# Designing a nanobody against a Nonomuraea aridisoli phospholipase

Target, phospholipase from Nonomuraea aridisoli (possibly one domain): MTACAPSTAAVASVASAVVESGHPSVAAVSSVRVVTMEQKLAALAVLTQPTTAGATTWRAAWERRASLTEFGFDWSSDLCSGAMDMPLTFDFRMPCRRHDFGYRNYRSVGRFAEHKARVDNAFLFDMRTVCARVKGVREATCRGIAWSYYQAVRRFGSLARNQDTARVPGV

Starting nanobody, numbered sequentially along the chain: QVQLVETGGGLVQPGGSLRLSCTASGFSVSDYAMTWYRQAPGKQRELVAVINPTNDSTNYTDSVRGRFTISRDNTKNMVYLQMNSLKPEDTAVYYCNVVFSGSWGQGTQVTVSS

Computed backbone of the complex, before any changes:
């Protein structure tokens, strides 16, 4: 699964938090835990798997992100950059959100190069899940676009972001 | 090694037209979604248009839809942006890129002014 074995406590904490309603249990809220880096890395490993369980766990965590604060995750996303969010009405917004999550949080903990490939594989998995709900010949078109997005992040995906918003010299 | 070189920018009056060109090397434009972005002074870079390899399907940001057309020539390994009915708010540096790439060329300046 990963080169680094996740802490059992951190994995259980993520699973418990995302299974419950919109908040941690009353006991968990009244004794909010500050997690170690090892616990955060274990949670990241669970949330970035190219599997149904990984995607489902991540989605539940994302929906409760305002109250899931013990890990200090960056939940920000620029989706697929607007016009690429819903190519031919195929909705890749959540796949792009989880991909951004993997990139940004592994960057934040200094482990991006080590986990990039798995995060990109999870992106393909998520887009293919969207495409599997599409009927007929449109499914093949959906999978073709998904493949082109995956190949692009594999070859060109990086930590470089719109941090290049420095002013263009005036005209 | 990967390079993208944008050309065709210039000064044009409102209502005018320009055609931007992007020459790619180090990869085939037929394999990836190709994009045009623009960056106006003091603003973040924004996506303008995308062309997908699957059936050459395209999409545009709302402010340019119906006025701009993205296309590509796979044999020349080039991507184009035809810009018609230009407005002062189209003034920006225009960049060609592969989707999801964070590496940018020099871009080409488009200035729409009376």
């Amino acid at each position: 699964m990963t080169a680094c074995a996740p802490s059992t406590a951190a994995v259980a904490s993520v699973a418990s938090a995302v299974v419950e309603s919109g908040h941690p249990s009353v006991a968990a809220v009244s004794s909010v835990r500050v997690v170690t880096m090892e616990q955060k890395l274990a949670a990241l490993a669970v949330l970035t798997q190219p599997t149904t369980a990984g995607a489902t766990t991540w989605r539940a965590a994302w929906e409760r992100r305002a109250s899931l604060t013990e890990f200090g995750f960056d939940w920000s996303s620029d989706l697929c950059s607007g016009a690429m969010d819903m190519p031919l009405t195929f909705d890749f917004r959540m796949p792009c959100r989880r991909h951004d999550f993997g990139y940004r949080n592994y960057r934040s903990v200094g482990r991006f190069a080590e986990h990039k490939a798995r995060v990109d594989n999870a992106f393909l998995f998520d887009m293919r899940t969207v495409c599997a709900r599409v009927k007929g010949v449109r499914e093949a078109t959906c999978r073709g676009i998904a493949w082109s997005y995956y190949q692009a992040v594999r070859r060109f995906g990086s930590l470089a972001r719109n941090q290049d918003t420095a002013r263009v010299p005036g005209v | 090694q990967v390079q993208l070189v944008e050309t065709g920018g210039g000064l044009v009056q409102p209502g005018g037209s320009l055609r931007l060109s992007c020459t790619a090397s180090g990869f085939s434009v037929s394999d990836y979604a190709m994009t045009w972005y623009r960056q106006a002074p003091g603003k973040q870079r924004e996506l303008v248009a995308v062309i997908n390899p699957t059936n050459d399907s395209t999409n545009y940001t709302d402010s340019v839809r119906g006025r701009f057309t993205i296309s590509r020539d796979n044999t020349k390994n080039m991507v184009y942006l035809q810009m018609n009915s230009l407005k002062p708010e189209d003034t920006a540096v225009y960049y060609c890129n592969v989707v999801f790439s964070g590496s940018w060329g020099q871009g080409t300046q488009v200035t729409v002014s009376s």

All structures and binding outcomes here come from computation, not measurement.

## T54N and V99A

Q: What happens with T54N in the binder's CDR2 and V99A in CDR3?

A: Predicted affinity increases, and this mutant becomes the parent. The binder shifts: residue 54 moves from target Thr141 to Ile145, and residue 99 from target Met84 to Gly82 and Ala83. The smaller alanine may let that loop approach, but neither substitution is tested alone.

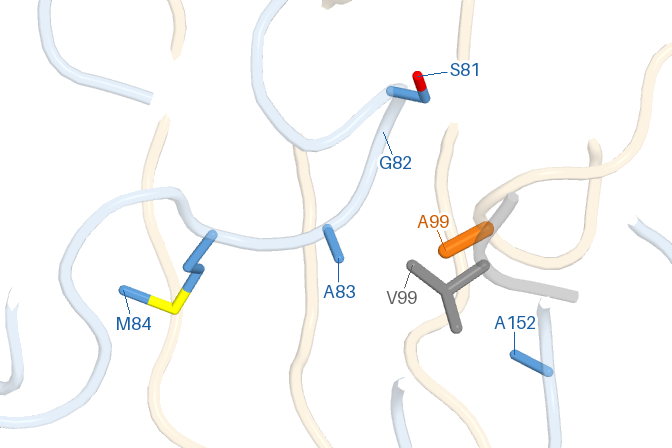
V99A beside target Gly82, Ala83 and Met84, with the old side chain gray, the new one orange and target residues blue. The close-ups each come from a single predicted structure, whose polar contacts are dashed; some don't hold up in repeat predictions, and the text doesn't count them.

## F27W and Y32N

Q: How does CDR1 take F27W with Y32N?

A: The pair is predicted to be very harmful, and no reliable complex emerges. In the parent, both rings touch target Phe156, and binder Tyr32 also meets target Gln151 and Ala152. Enlarging one ring while removing the other may spoil this fit.

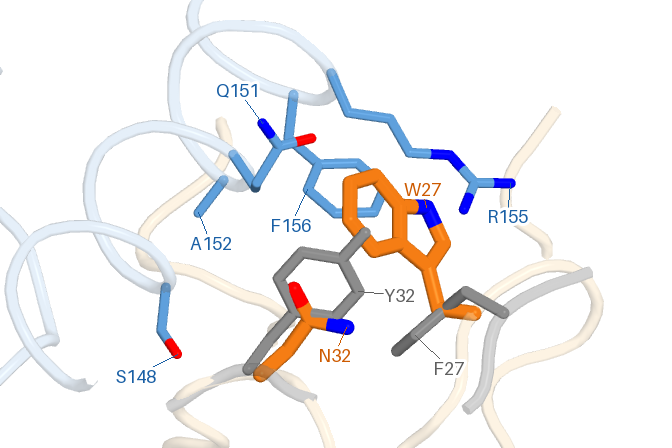
F27W and Y32N, overlaid on the parent's pose, near target Gln151, Ala152 and Phe156.

## N52I

Q: What does N52I do in CDR2?

A: Predicted affinity decreases sharply, leaving the binder's placement uncertain. The parent's Asn52 rests against target Met84 and hydrogen-bonds to target Tyr149. Isoleucine's branched, nonpolar side chain cannot make that bond, a likely reason for the loss.

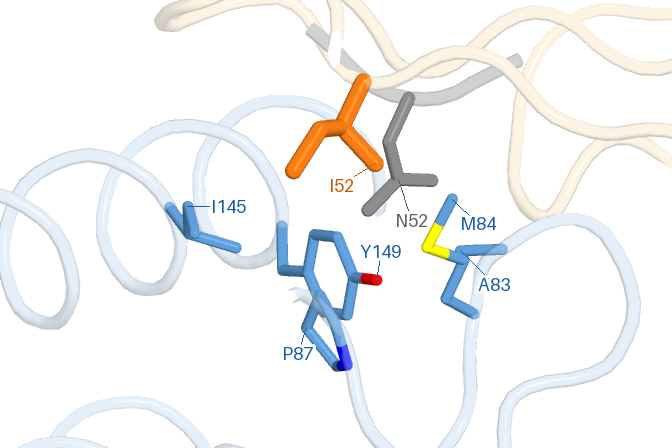
N52I near target Met84 and Tyr149.

## F27L and N52R

Q: What about F27L in CDR1 with N52R in CDR2?

A: This mutant is far inferior by the score, without a trustworthy pose. Leucine removes a ring beside target Phe156, while arginine is much longer than the asparagine that bonds to target Tyr149. Either could be responsible, though both replacements for binder Asn52 are consistent with a need for something compact and polar.

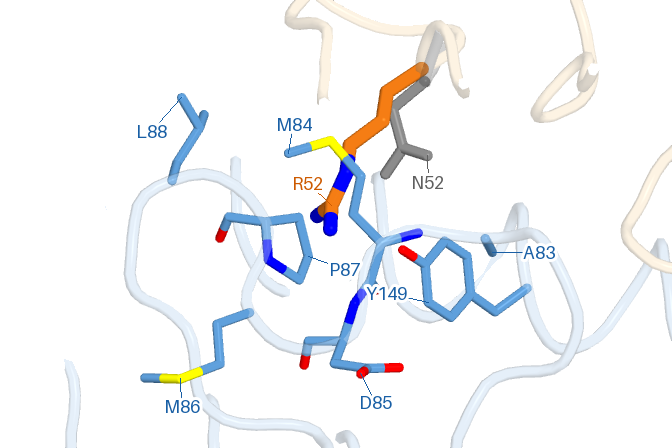
N52R, overlaid on the parent's pose, near target Met84 and Tyr149.

## V50E

Q: How does V50E, in CDR2, fare?

A: It is predicted to be helpful and joins the parent. Binder Val50 only touches target Ala83 and Met84. In a shifted pose, glutamate lies against target Met84 and Tyr149, hydrogen-bonding to the former's backbone and the latter's side chain. This greasy-looking patch offers polar partners, and satisfying them probably explains the gain.

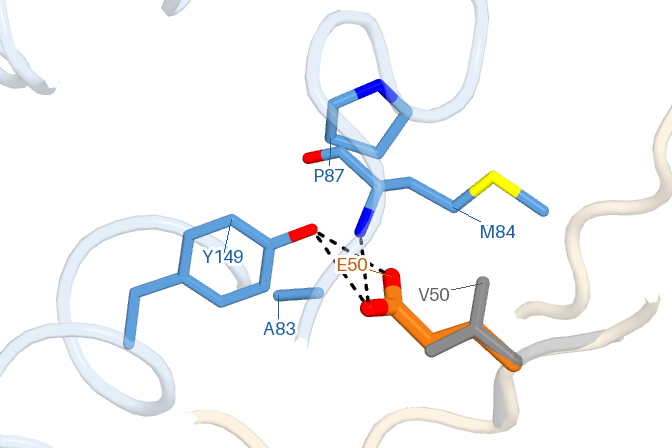
V50E near target Met84 and Tyr149, with the old binder overlaid on the new pose.

## S57G and V98A

Q: What follows from S57G in CDR2 and V98A in CDR3?

A: Predicted affinity decreases. Glycine gives up the serine's faint contact with target Leu88 and Ile145, while alanine still reaches target Phe156 with less nonpolar surface. Binder Tyr32 and Asn52 also lose hydrogen bonds to target Arg155 and Ser148, respectively. Thinner packing or a looser CDR2 could be the cause.

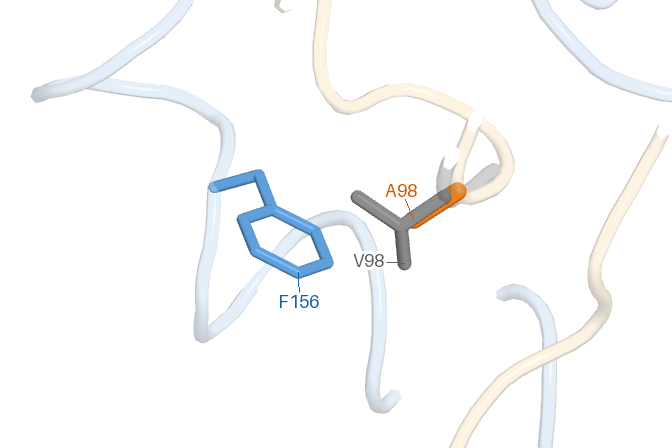
V98A beside target Phe156.

## F27L and Y32K

Q: How does CDR1 respond to F27L with Y32K?

A: The mutant is far inferior by the score, and its binding mode is unresolved. Both rings against target Phe156 are gone. Lysine also puts a positive charge near target Arg155, the tyrosine's hydrogen-bond partner, and may be repelled. Binder Phe27 never changes alone, so its own importance stays uncertain.

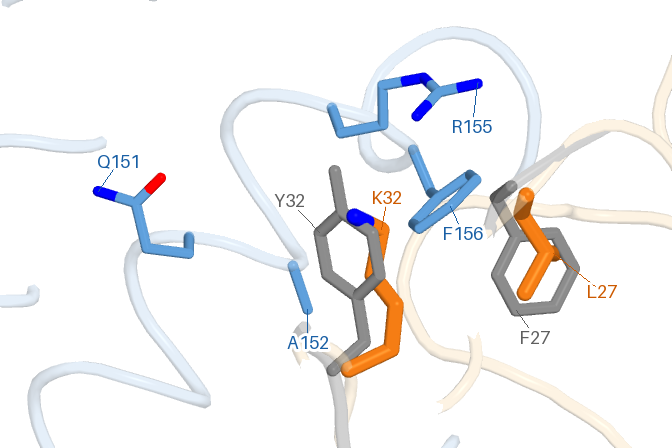
F27L and Y32K, overlaid on the parent's pose, near target Arg155 and Phe156.

## F100L

Q: What is the effect of F100L in CDR3?

A: It is predicted to be harmful. Binder Phe100 occupies a pocket lined by target Cys80, Ala83, Phe123, Tyr149, Ala152 and Val153. Leucine keeps the backbone hydrogen bond to target Gly82 and most contacts, but loses Ala152. A broad ring probably fills this partly aromatic pocket better.

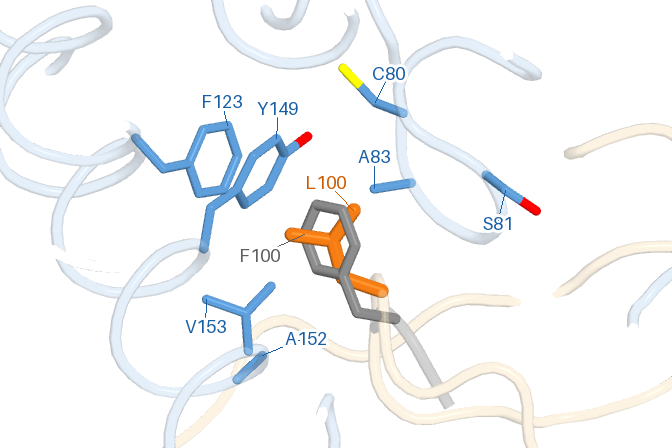
F100L among target Cys80, Phe123, Tyr149, Ala152 and Val153.

## N59Y and V98Y

Q: What comes of two tyrosines, N59Y in CDR2 and V98Y in CDR3?

A: Predicted affinity decreases steeply, and the complex cannot be modelled with confidence. The parent's Asn59 lies along target Met84, Pro87 and Leu88, bonding to the Leu88 backbone, while its Val98 meets target Phe156. Either larger ring could crowd the interface.

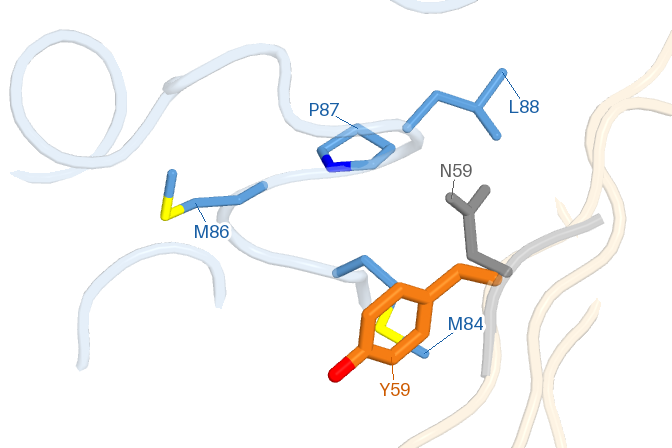
N59Y, overlaid on the parent's pose, near target Met84, Pro87 and Leu88.

## E50S and A99P

Q: How do E50S in CDR2 and A99P in CDR3 perform?

A: Together they are predicted to be very harmful. Serine makes no lasting target contact, forfeiting the glutamate's bonds to target Met84 and Tyr149. Proline meets target Ala83 but constrains CDR3, and the pose moves. The missing bonds are a plausible cause, though proline may contribute.

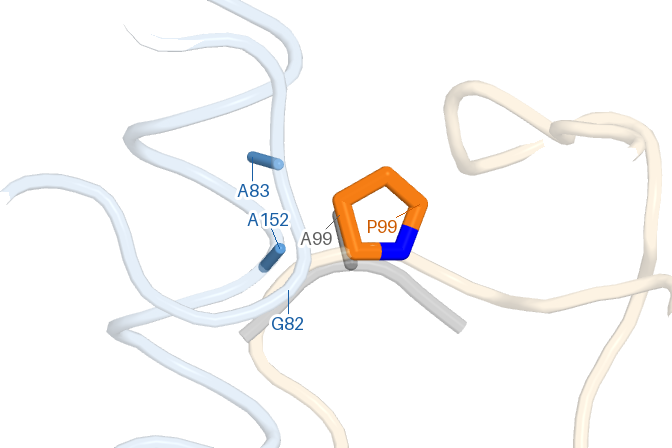
A99P near target Gly82, Ala83 and Ala152.

## N59Y and S103L

Q: What if N59Y is paired with S103L in CDR3?

A: The pair is predicted to be harmless but no better, so the parent stays. Binder Tyr59 trades the backbone bond to target Leu88 for contact with target Ile145, and residue 103 stays clear of the target. Since tyrosine is tolerated here, V98Y is the likelier source of the earlier loss.

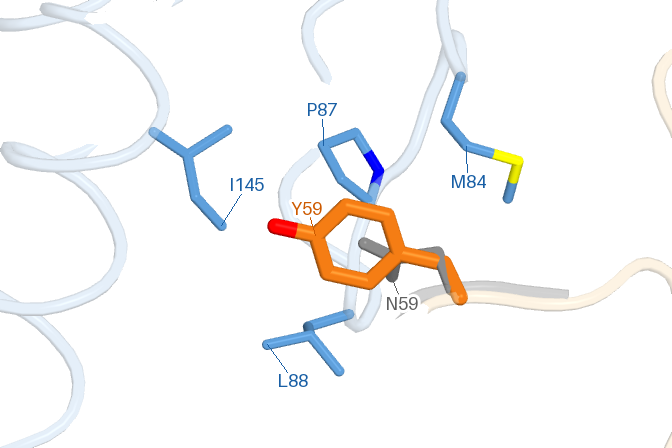
N59Y near target Met84, Pro87, Leu88 and Ile145.

## D31N

Q: What does D31N do in CDR1?

A: Predicted affinity is essentially unchanged, and the substitution is not kept. The aspartate has no stable target contact, and asparagine only grazes target Gln151. Charge seems to matter little at this peripheral position.

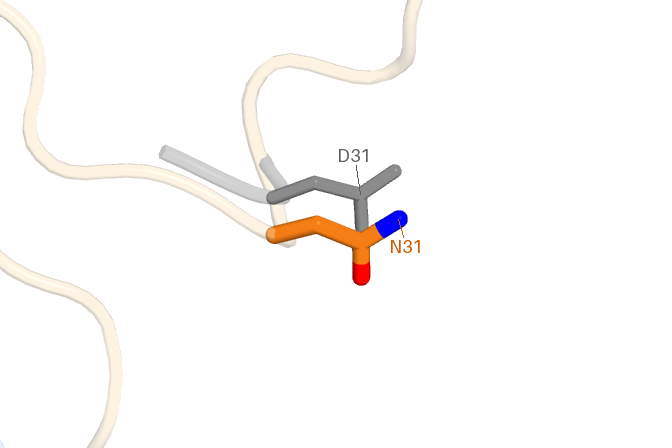
D31N, with no target residue close enough to draw.

## Y32H and F100M

Q: What results from Y32H in CDR1 and F100M in CDR3?

A: The mutant is inferior by the score. Histidine keeps contact with target Gln151 and Phe156 but loses Ala152 and Arg155. Methionine stays in the pocket and reaches target Cys96, yet also loses Ala152. As with F100L, a ring seems preferable at 100, although histidine may share the blame.

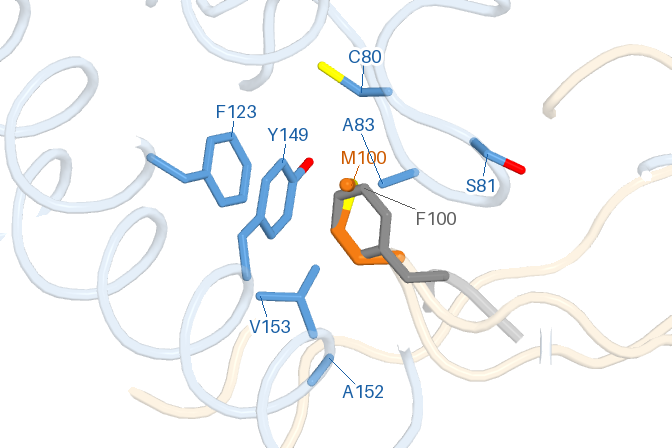
F100M among target Cys80, Phe123, Tyr149, Ala152 and Val153.

## V29A and A33P

Q: How does CDR1 take V29A with A33P?

A: Predicted affinity increases greatly, making this the new parent. Binder Ala33 only brushes target Ser148 and Tyr149, whereas proline sits against both and may stiffen the loop. Residue 29 has no steady target contact in either form, so proline is the likelier contributor, though it is not isolated. Binder Thr35 gains a hydrogen bond to the target's Gly82 backbone. Binder Tyr32 loses its bond to target Arg155, which therefore seems dispensable.

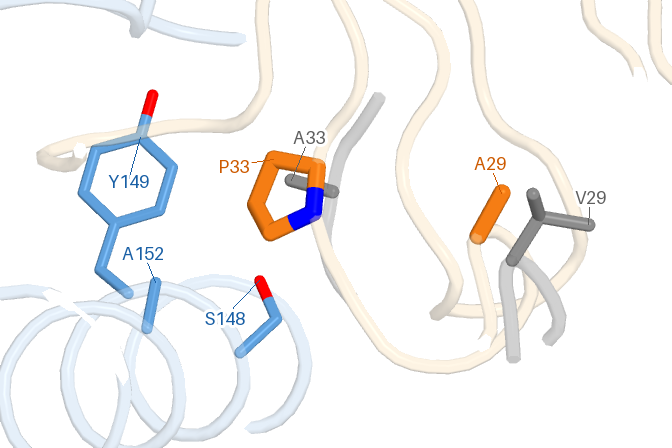
V29A and A33P, with target Ser148, Tyr149 and Ala152.

## P33K

Q: What happens with P33K at the same CDR1 site?

A: It is predicted to be very harmful, and no dependable pose is found. A long, charged lysine replaces the compact ring against target Ser148 and Tyr149. The site probably lacks room for it, and any rigidity from proline is lost.

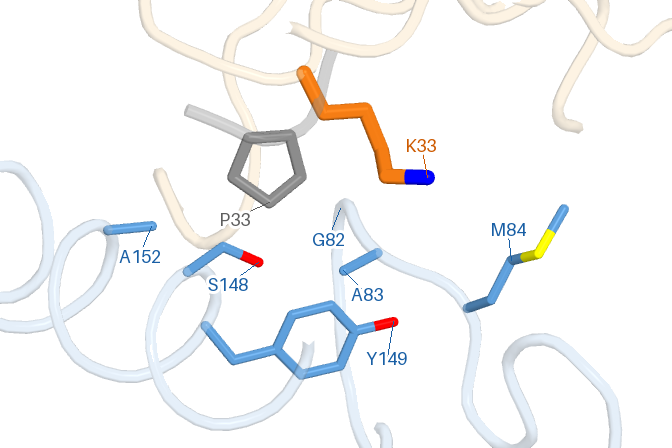
P33K near target Ser148, Tyr149 and Ala152.

## V98F and S101K

Q: How do V98F and S101K fare in CDR3?

A: Predicted affinity decreases markedly. Both of the parent's residues touch target Phe156; phenylalanine keeps that contact, but lysine does not. Together with V98Y, this hints that position 98 disfavors large rings, although the contacts do not explain the size of the drop.

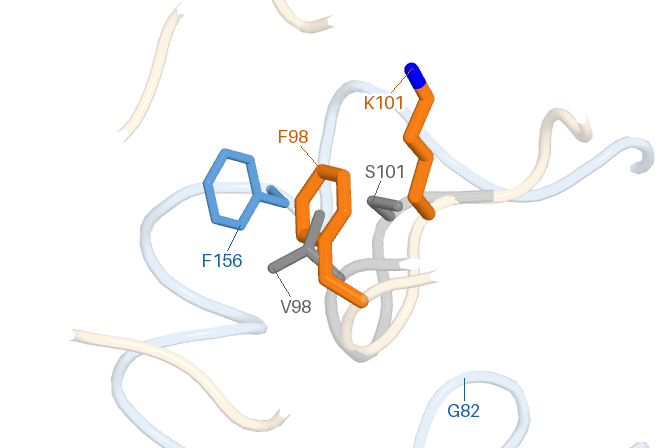
V98F and S101K near target Gly82 and Phe156.

## E50R and A99V

Q: What about E50R in CDR2 with A99V in CDR3?

A: This mutant is far inferior by the score. Arginine touches target Met84 but makes neither of the glutamate's hydrogen bonds. Valine meets target Ala83, while binder Thr35 loses its bond to target Gly82. Reversed charge at 50 and added bulk at 99 could both contribute.

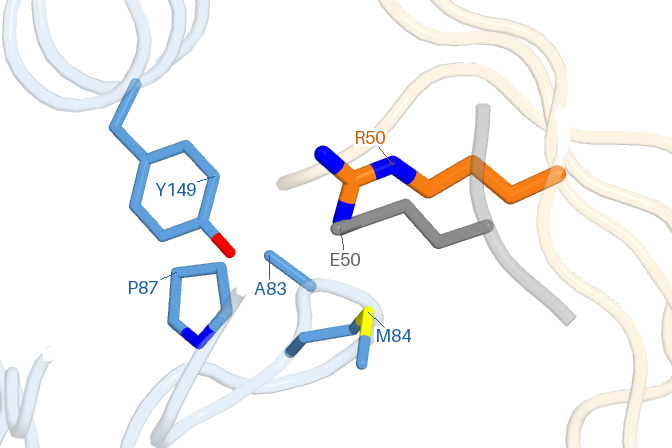
E50R near target Met84 and Tyr149.

## What the target wants

The best design carries V29A, A33P, V50E, T54N and V99A. It is far superior to the start by the score, with a confidently predicted interface.

Final sequence: QVQLVETGGGLVQPGGSLRLSCTASGFSASDYPMTWYRQAPGKQRELVAEINPNNDSTNYTDSVRGRFTISRDNTKNMVYLQMNSLKPEDTAVYYCNVAFSGSWGQGTQVTVSS

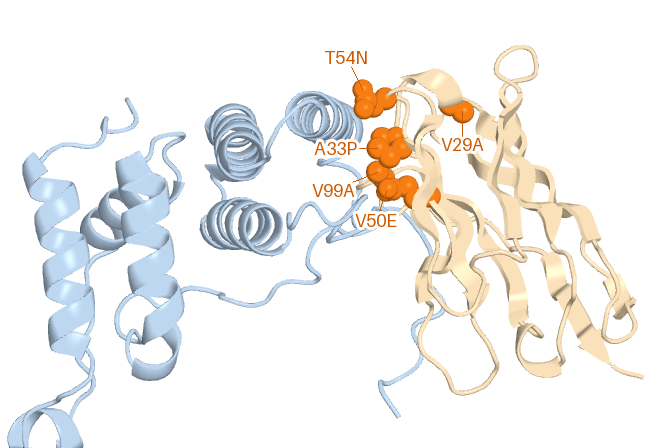
The whole final complex, with the target pale blue, the binder pale orange and changed side chains as orange spheres.

The predictions favor phenylalanine at binder position 100, in the pocket around target Phe123, Tyr149 and Val153. They favor glutamate at 50, bonding to target Tyr149 and the Met84 backbone, and a compact polar asparagine at 52, which in the final design bonds to target Ser148. Proline at 33 appears to suit target Ser148 and Tyr149.

On evidence from paired substitutions, they also favor keeping binder Phe27, Tyr32 and Val98 around target Phe156, with a small alanine at 99. Binder positions 31, 59 and 103 tolerate the changes tried. The predictions argue against lysine at 33, isoleucine at 52 and leucine at 100, and more tentatively against large rings at 98 or long, positively charged side chains at 32, 50, 52 and 101.